Biochemist: How does an antibody grip a surface where acidic side chains, which are costly to strip of water, lie among hydrophobic groups and exposed backbone? That is the problem at this site on a ferredoxin from Alphaproteobacteria.

The target sequence is: MIEPFRRHIFVCTNKRDGRPACEDHGAKDALARMKEAVNALPPAEREGVRVSAAGCLGRCAQGPVAVAYPAGEWISYESAEELTRFAMDAIKPD

The starting antibody Fv is: VH: QITLKESGPTLVKPTQTLTLTCSFSGFSLDTPGMRVGWIRQPPGKALEWLALISWFDGKSHTTSLKTRLTISKDTSKNQVVLTMTNMDPVDTATYYCARQDNGGQLIRNGLDIWGQGTTVTVSS VL: ELVLTQPPSVSAAPGQKVTISCSGSSSDFELYLISWYQQLPGTAPKLLIYDDDERPSGIPDRFSGSKSGTSATLGITGLQTGDEADYYCGTWDKPLRLYVFGGGTELTVL

The predicted pose of the binder on its target:
């Protein structure tokens, strides 16, 4: 049996020629900082959690953006700190 | 129905500290992406953004007033508090609180709901 | 820090179209998402446009927004006497974590 991730957070790092995208707002750095914080959690708190870089999530004009599943909740974040806090909130047990 | 309401003194003497409370209902400041901020408007003048506090307790303050402003929240009471030290007659204005929601299923980047405002006069 | 510049006043007759400009001081202006606010006399501001060109629910489509280069524009068609108000542009400067408003534009409907 293949189990789905308990939580899956996608962070847009899209880059577009000549148009603003999530990377233009420092999304790669924010993702890296958020991954570091998630990876520093105790193993029990990280279980079933996946963080992925993603290309176009369909909301690049509102970038930088992230979405957490299974809830389907979006955020347009202002900083690596906000993205990290979003991730920590999203991975909390039910 | 989402509402915000400002409360606090309407008259303050120069050098005193102003404390304003924003009481809101119909949303929670614990919701990811949610923010509440303060804006003021001197009589006959433009809007001036002052400060903001976020759902994750992130704070920001306008650069010119940073050393005079403190913002805090009590999420259990649905309140945000602004404190401004060393009041001066030039700080006479109508003070508003407003929310910004950068989360949810449809991302928005604007101050979408405003309180009615409270007028504060700074005079001897 | 970004500075938003608006004309101090504009005027037009009922039924006409008017535009209000908002010019940014930064070459990075295209990265900012511009909002527009209406402030009727004696009232709190109300959000008219967000994310450059999106209308909140309840805002009629005769209000429109656009952005190109270092300038954003609020358009109002079919002017009504009830549109007489001050109009502000604003944006969230995400890297600096500051919100900024333009100086405001007084619209007079003759």
């Amino acid at each position: 049996m293949i189990e789905p991730f308990r939580r899956h957070i996608f962070v847009c790092t899209n880059k577009r020629d000549g148009r603003p995208a999530c990377e233009d707002h420092g999304a790669k750095d924010a993702l890296a900082r958020m991954k570091e914080a998630v990876n520093a959690l105790p193993p029990a708190e990280r279980e079933g959690v996946r963080v992925s870089a993603a290309g176009c999530l369909g909301r690049c004009a509102q970038g930088p953006v992230a979405v957490a599943y299974p809830a389907g909740e979006w955020i347009s974040y202002e900083s690596a700190e906000e993205l990290t806090r979003f991730a920590m909130d999203a991975i909390k047990p039910d | 129905q989402i509402t915000l309401k400002e409360s606090g003194p309407t008259l303050v003497k120069p050098t005193q500290t102003l404390t304003l409370t924003c009481s809101f209902s119909g949303f929670s400041l614990d919701t990811p992406g949610m923010r509440v901020g303060w804006i003021r408007q001197p009589p006959g003048k433009a809007l001036e953004w002052l400060a903001l506090i976020s759902w994750f307790d992130g704070k920001s303050h306008t650069t010119s007033l940073k050393t005079r402003l403190t913002i805090s929240k009590d999420t259990s009471k649905n309140q945000v508090v602004l404190t401004m030290t060393n009041m001066d007659p030039v700080d006479t204005a109508t003070y508003y609180c407003a929310r910004q929601d950068n989360g949810g299923q449809l991302i928005r980047n604007g101050l979408d709901i405003w309180g009615q405002g409270t007028t504060v006069t700074v005079s001897s | 820090e970004l500075v938003l510049t608006q004309p101090p006043s504009v005027s037009a007759a009922p039924g006409q179209k008017v535009t209000i400009s908002c010019s940014g001081s930064s070459s990075d202006f295209e990265l900012y998402l511009i909002s527009w606010y209406q402030q009727l006399p004696g009232t709190a501001p109300k959000l008219l446009i967000y994310d450059d060109d999106e209308r909140p629910s309840g805002i009629p489509d005769r209000f429109s927004g656009s952005k190109s280069g270092t300038s954003a524009t609020l358009g109002i068609t079919g002017l009504q006497t009830g549109d007489e108000a001050d109009y502000y542009c604003g944006t969230w400067d995400k890297p600096l974590r500051l919100y900024v408003f333009g100086g405001g534009t007084e619209l007079t409907v003759l």

Structural biologist: Every structure and binding outcome here is computed, not measured. Numbering is sequential along each chain and follows no antibody scheme. Each trial edits the incumbent, the best design so far.

Biochemist: Would you expect heavy-chain Q105L and I107S, with light-chain K94Y, to help engage the target?

Structural biologist: No, they are predicted to hinder engagement severely. Originally, heavy-chain Q105 and I107 in CDR-H3 make backbone hydrogen bonds to target R59 and Q62, with the isoleucine also lying against target V65, W74 and S76. Light-chain K94 bonds to the backbone of target G63. The variant cannot be placed reliably, so no single edit takes the blame.

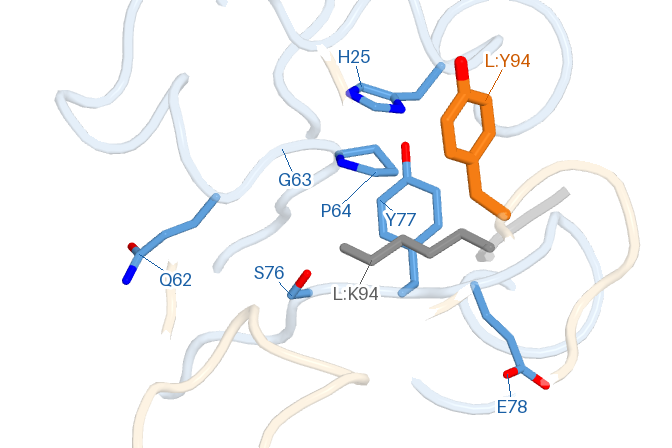
Light-chain K94Y is overlaid on the earlier pose near target G63, P64 and E78, with the old side chain gray, the new one orange and target residues blue. The close-ups each come from a single predicted structure, whose polar contacts are dashed; the text follows the consensus of the predictions, so the two can differ.

Biochemist: After heavy-chain P32W and R35N, does the antibody bind more or less avidly?

Structural biologist: Much less avidly, by prediction. In the incumbent's CDR-H1, the proline rests on target F86 and D89, while the arginine forms salt bridges with target E78 and E82. No dependable pose emerges afterward. Added bulk or lost charge pairing could be responsible.

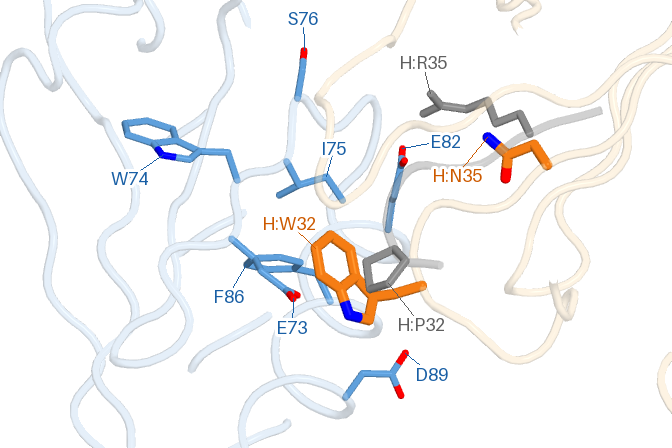
Heavy-chain P32W and R35N are shown with target E82, F86 and D89.

Biochemist: Does a variant with light-chain E30D and L33I gain or lose affinity?

Structural biologist: It loses predicted affinity. In CDR-L1, the glutamate grazes target P20, but the shorter aspartate makes no lasting contact. The leucine packs against target A61 and Q62, whereas isoleucine only brushes the alanine. Heavy-chain N102 also loses its backbone pairing with target S76, suggesting a wider disturbance.

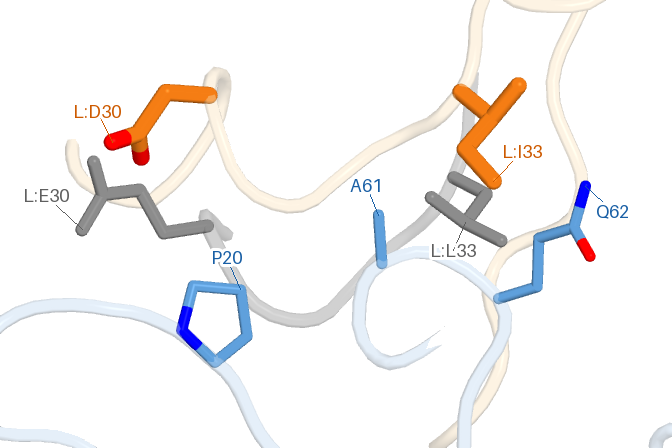
Light-chain E30D and L33I appear beside target P20, A61 and Q62.

Biochemist: True or false: light-chain L33Y with W92R strengthens binding.

Structural biologist: True, modelled binding improves, and this becomes the incumbent. Tyrosine keeps the leucine's contacts and reaches further, hydrogen bonding to target H25 and the backbone of target G63. In CDR-L3, arginine replaces the tryptophan's hydrogen bond to target E78 with a salt bridge. Light-chain K94 loses its bond to target G63. A hydroxyl-bearing ring seems suited to those polar groups, as does a cation to the carboxylate, but their contributions cannot be separated.

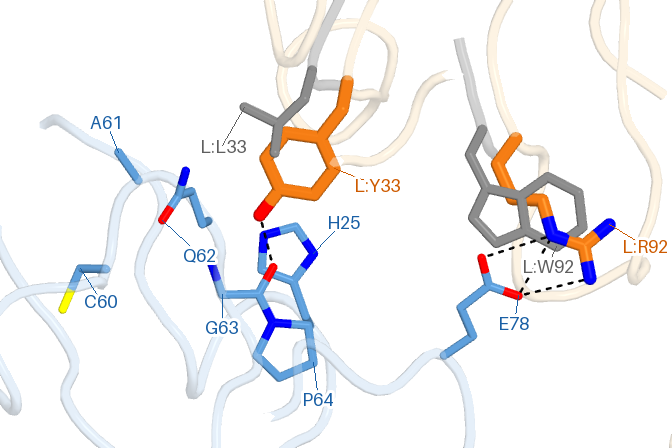
Light-chain L33Y and W92R are shown with target H25, G63 and E78.

Biochemist: Suppose someone swaps in heavy-chain G33I and N109T, plus light-chain L31I. Is that an upgrade?

Structural biologist: No, a large predicted downgrade. Heavy-chain G33 lightly touches target I75 and E82, heavy-chain N109 skims target S76, and light-chain L31 sits against target P20, D24 and H25. All the replacements branch close to the backbone and might crowd these loops, but the variant's placement is too uncertain to tell.

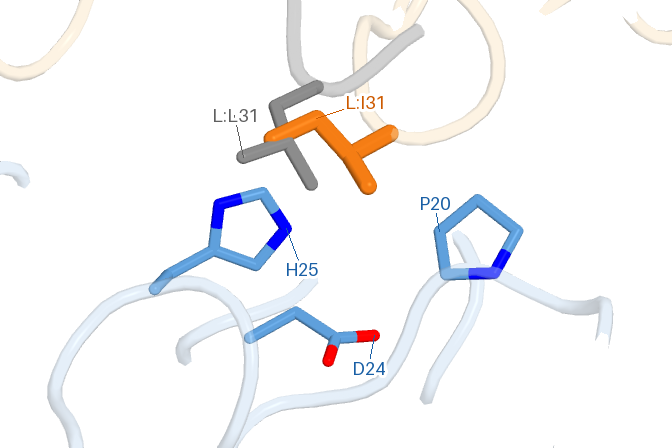
Light-chain L31I appears with target P20, D24 and H25.

Biochemist: Estimate whether heavy-chain N109Y, with light-chain Y33F and R92Y, improves, impairs or maintains binding.

Structural biologist: It is expected to impair binding greatly. Heavy-chain Y109 gains hydrogen bonds to target S76 and the backbone of target Q62. However, light-chain F33 lacks the hydroxyl and loses target H25 and G63, while light-chain Y92 offers target E78 a hydrogen bond in place of a salt bridge. Those losses plausibly outweigh the gain.

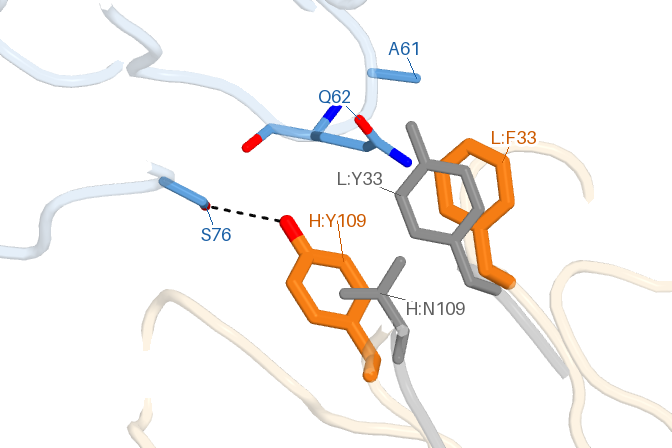
Light-chain Y33F and heavy-chain N109Y are shown near target A61, Q62 and S76, with the old binder overlaid on the new pose.

Biochemist: Would you expect heavy-chain P32L and light-chain E30D to help?

Structural biologist: No, they should hinder engagement, according to the prediction. Leucine keeps the proline's contact with target F86 and adds target E73 and D89, while aspartate still rests on target P20. The contacts do not explain the decline.

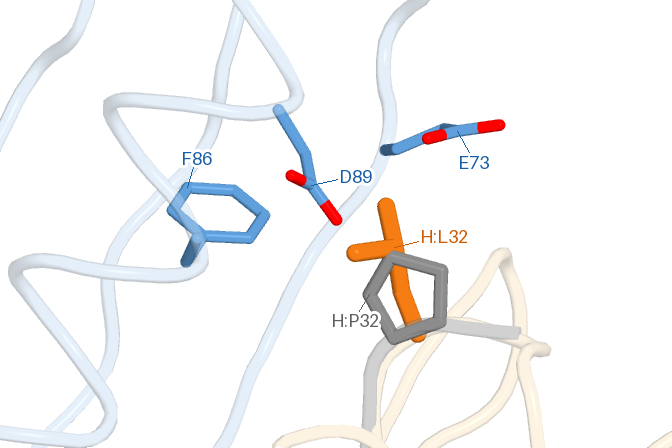
Heavy-chain P32L is drawn with target E73, F86 and D89.

Biochemist: After heavy-chain W55H, is binding more or less avid?

Structural biologist: Far less avid, the modelling suggests. This CDR-H2 tryptophan spreads across target I75, E82, R85 and F86 and hydrogen bonds to the glutamate. With histidine, no convincing complex forms. Its smaller, more polar ring probably cannot cover that patch between strand and helix.

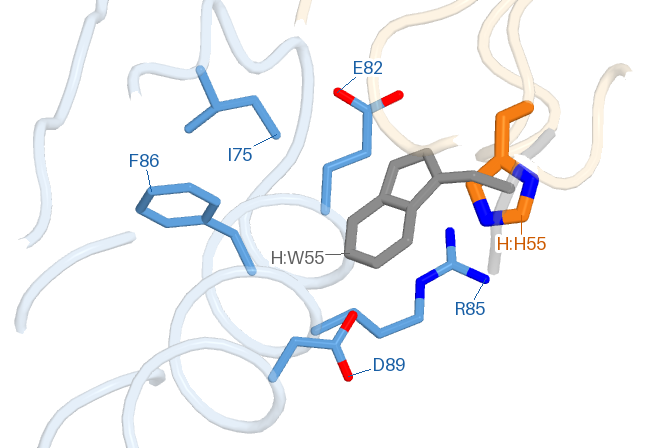
Heavy-chain W55H appears with target I75, E82, R85 and F86.

Biochemist: Explain whether heavy-chain N109H gains or loses affinity against the incumbent.

Structural biologist: It gains predicted affinity and is carried forward. Where asparagine scarcely reaches target S76, this CDR-H3 histidine hydrogen bonds to it and packs against both it and target Q62. A compact polar ring appears to fill the space better, although heavy-chain N102 gives up a hydrogen bond to the backbone of target S76.

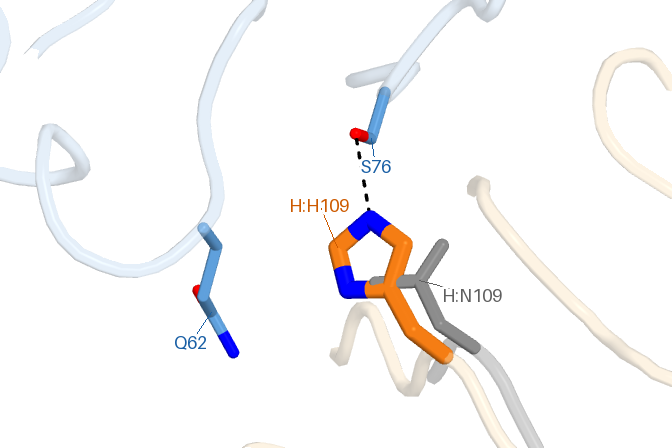
Heavy-chain N109H is shown beside target Q62 and S76.

Biochemist: True or false: heavy-chain G104F and H109R, with light-chain L31G, strengthen binding.

Structural biologist: False; computed binding weakens. Heavy-chain G104 pairs backbone to backbone with target W74, whereas phenylalanine leans on target E73 instead. Arginine loses the histidine's contacts, and light-chain G31 no longer reaches target P20 or H25. The whole pose shifts, obscuring each edit's share.

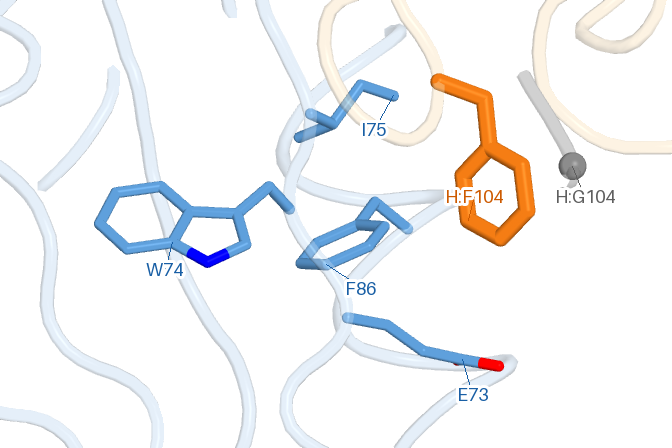
Heavy-chain G104F is shown near target E73 and W74, with the old binder overlaid on the new pose.

Biochemist: Suppose heavy-chain S54F goes in. Would that be an upgrade?

Structural biologist: No, more of a wash in the prediction, so the incumbent stays. This CDR-H2 serine has no stable target contact, while phenylalanine reaches target E78. Elsewhere, hydrogen bonds form to the target backbone, but heavy-chain I107 and light-chain D51 lose contacts with target Q62. The changes may cancel.

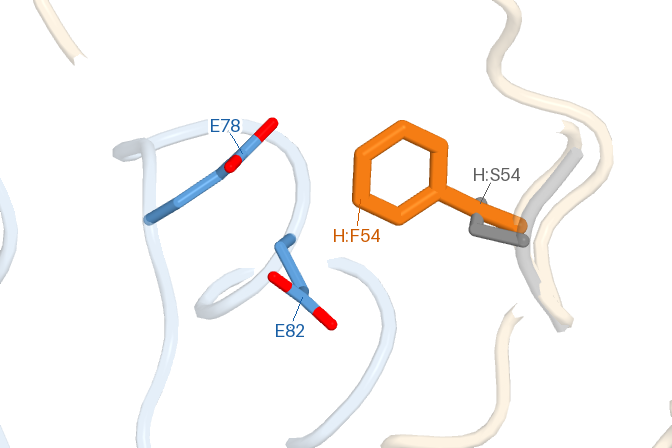
Heavy-chain S54F appears with target E78 and E82.

Biochemist: Estimate what heavy-chain P32I and F56H do to binding.

Structural biologist: They likely impair it sharply, as modelled. Isoleucine adds target I75 to the proline's contact with target F86. Heavy-chain F56 lies along target E81, E82 and R85; histidine drops the first and hydrogen bonds to the second. Neighboring heavy-chain W55 stops packing against target E82, so poorer coverage of the helix may contribute.

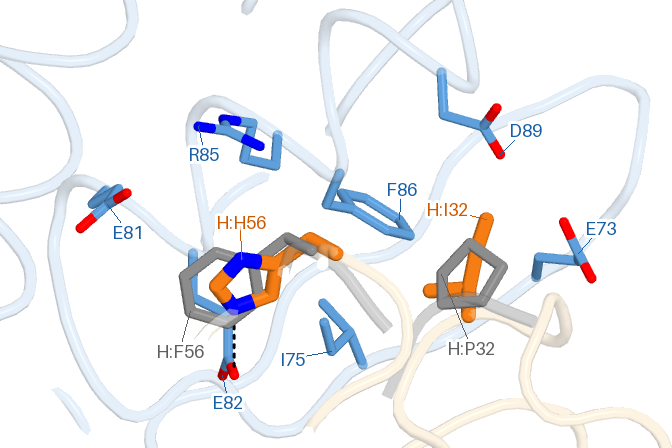
Heavy-chain P32I and F56H are drawn with target I75, E82, R85 and F86.

Biochemist: Would you expect heavy-chain R35V to help engagement?

Structural biologist: No, it is predicted to hinder it. Arginine bridges to target E78 and E82, while the short, neutral valine holds nothing on the target. Because this edit comes alone, it supports the value of a long, positive side chain beside those acids.

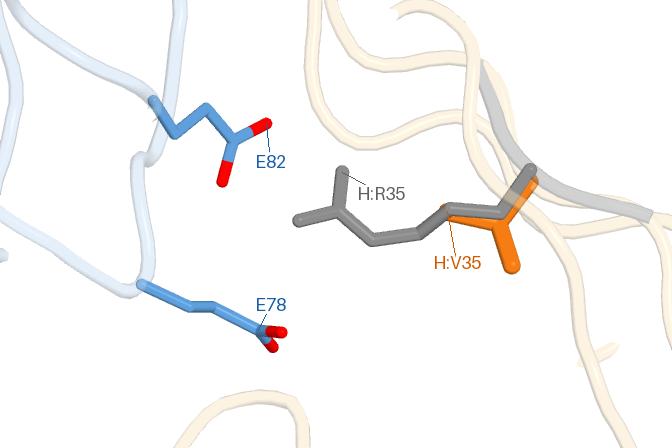
Heavy-chain R35V is shown with target E78 and E82.

Biochemist: After heavy-chain H109N, with light-chain D52N and R92E, does it bind more or less avidly?

Structural biologist: Much less avidly in the prediction, which yields no trustworthy pose. The edits remove the histidine that meets target Q62 and S76, and put a negative charge where arginine pairs with target E78. Repulsion is a reasonable suspect, though not isolated. Light-chain D52 has no regular target contact to lose.

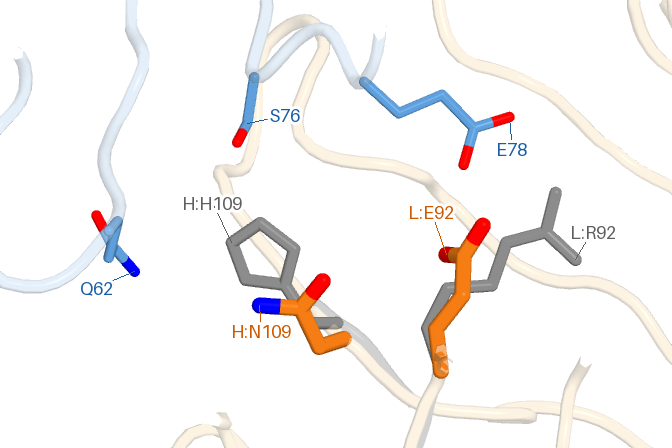
Heavy-chain H109N and light-chain R92E are overlaid on the earlier pose near target Q62, S76 and E78.

Biochemist: Does the heavy-chain G103E variant gain or lose affinity?

Structural biologist: It loses a great deal of predicted affinity. The glycine only brushes target W74 and I75, and glutamate just grazes the tryptophan. Yet nearby heavy-chain N102 and Q105 lose hydrogen bonds to the backbone of target S76 and G72, respectively. Glycine may give CDR-H3 the shape needed to lie along that strand.

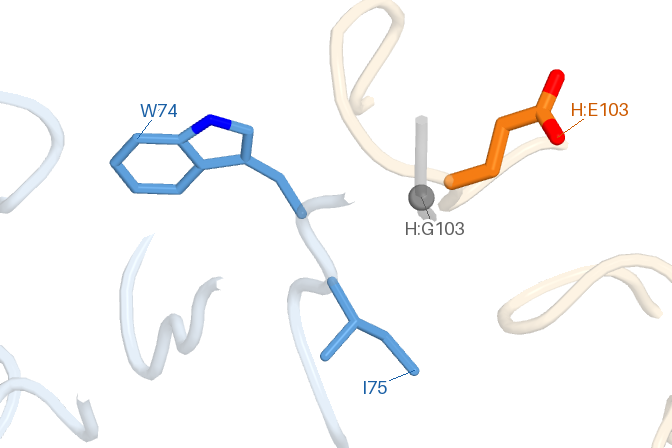
Heavy-chain G103E appears beside target W74 and I75.

Biochemist: True or false: heavy-chain F56L, with light-chain E30D and L31I, strengthens binding.

Structural biologist: False; predicted binding gets much weaker. Leucine preserves the phenylalanine's packing but loses the backbone hydrogen bond to target R85. Both edited light-chain residues let go of target P20, and light-chain positions 31 and 33 stop packing against target H25. A loosened CDR-L1 could account for part of the loss.

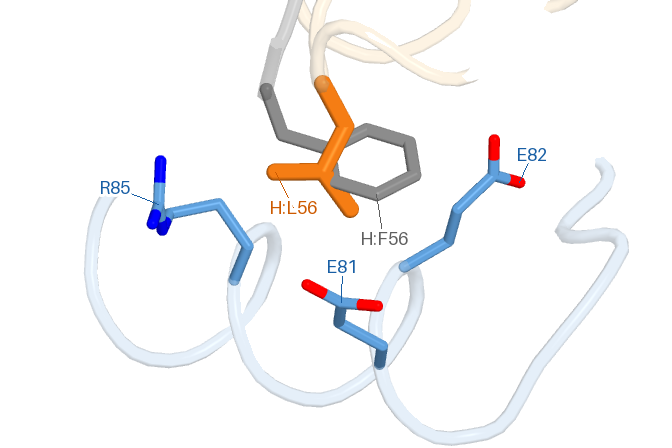
Heavy-chain F56L is drawn with target E81, E82 and R85.

Biochemist: Suppose someone swaps in heavy-chain S54F, G58D and I107L. Is that an upgrade?

Structural biologist: Yes, a predicted upgrade, and it becomes the incumbent. Phenylalanine again reaches target E78, while heavy-chain position 58 has no persistent contact before or after. Leucine gives up the isoleucine's backbone bond to target Q62 but extends its packing to target R59 and W74. Heavy-chain R35 loses its salt bridge to target E78. Since heavy-chain S54F alone looks neutral, the broader leucine packing is an attractive explanation, though the aspartate or the combination could matter.

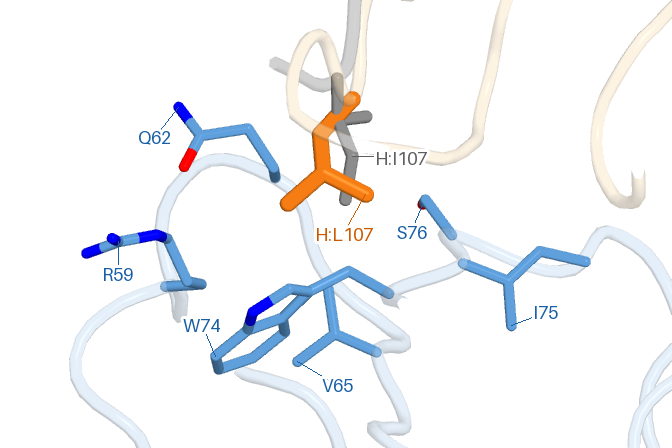
Heavy-chain I107L is shown with target R59, Q62, W74, I75 and S76.

Biochemist: Which design is best overall?

Structural biologist: That one, with far better predicted binding than the start and a confidently modelled interface. It carries heavy-chain S54F, G58D, I107L and N109H, plus light-chain L33Y and W92R.

Its sequence is: VH: QITLKESGPTLVKPTQTLTLTCSFSGFSLDTPGMRVGWIRQPPGKALEWLALIFWFDDKSHTTSLKTRLTISKDTSKNQVVLTMTNMDPVDTATYYCARQDNGGQLLRHGLDIWGQGTTVTVSS VL: ELVLTQPPSVSAAPGQKVTISCSGSSSDFELYYISWYQQLPGTAPKLLIYDDDERPSGIPDRFSGSKSGTSATLGITGLQTGDEADYYCGTRDKPLRLYVFGGGTELTVL

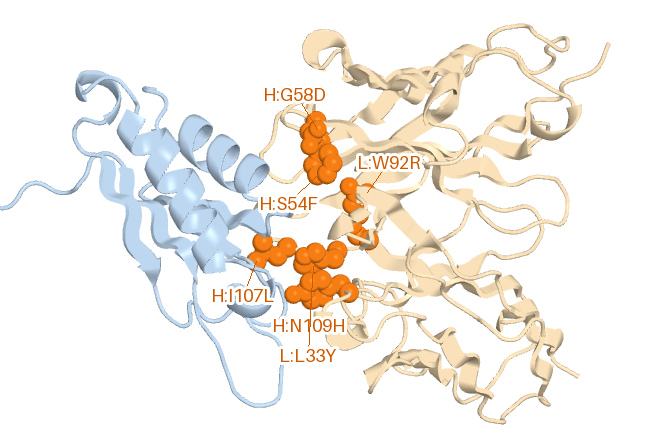
The final complex shows the target in pale blue and the binder in pale orange, with side chains that differ from the start as orange spheres.

Biochemist: So what does this target want from a binder?

Structural biologist: The predictions favor large aromatic rings, heavy-chain W55 and F56, against the target helix around E82 and R85. They favor positive partners for the acids: heavy-chain R35 for target E82 and light-chain R92 for target E78.

Along the target strand from W74 to S76, they favor backbone pairing through heavy-chain N102 and G104, with glycine between them. Beside these, heavy-chain L107 supplies hydrophobic packing and heavy-chain H109 a compact hydrogen-bonding ring. Light-chain L31 covers target P20 and H25, while light-chain Y33 combines packing with hydrogen bonds to the target loop from A61 to G63.

Single edits argue against histidine at heavy-chain 55, valine at heavy-chain 35 and glutamate at heavy-chain 103. Combined edits suggest, less firmly, avoiding an acid at light-chain 92, loss of the hydroxyl at light-chain 33, and replacement of heavy-chain P32 or light-chain E30 and L31. Extra contacts alone do not ensure better predicted binding.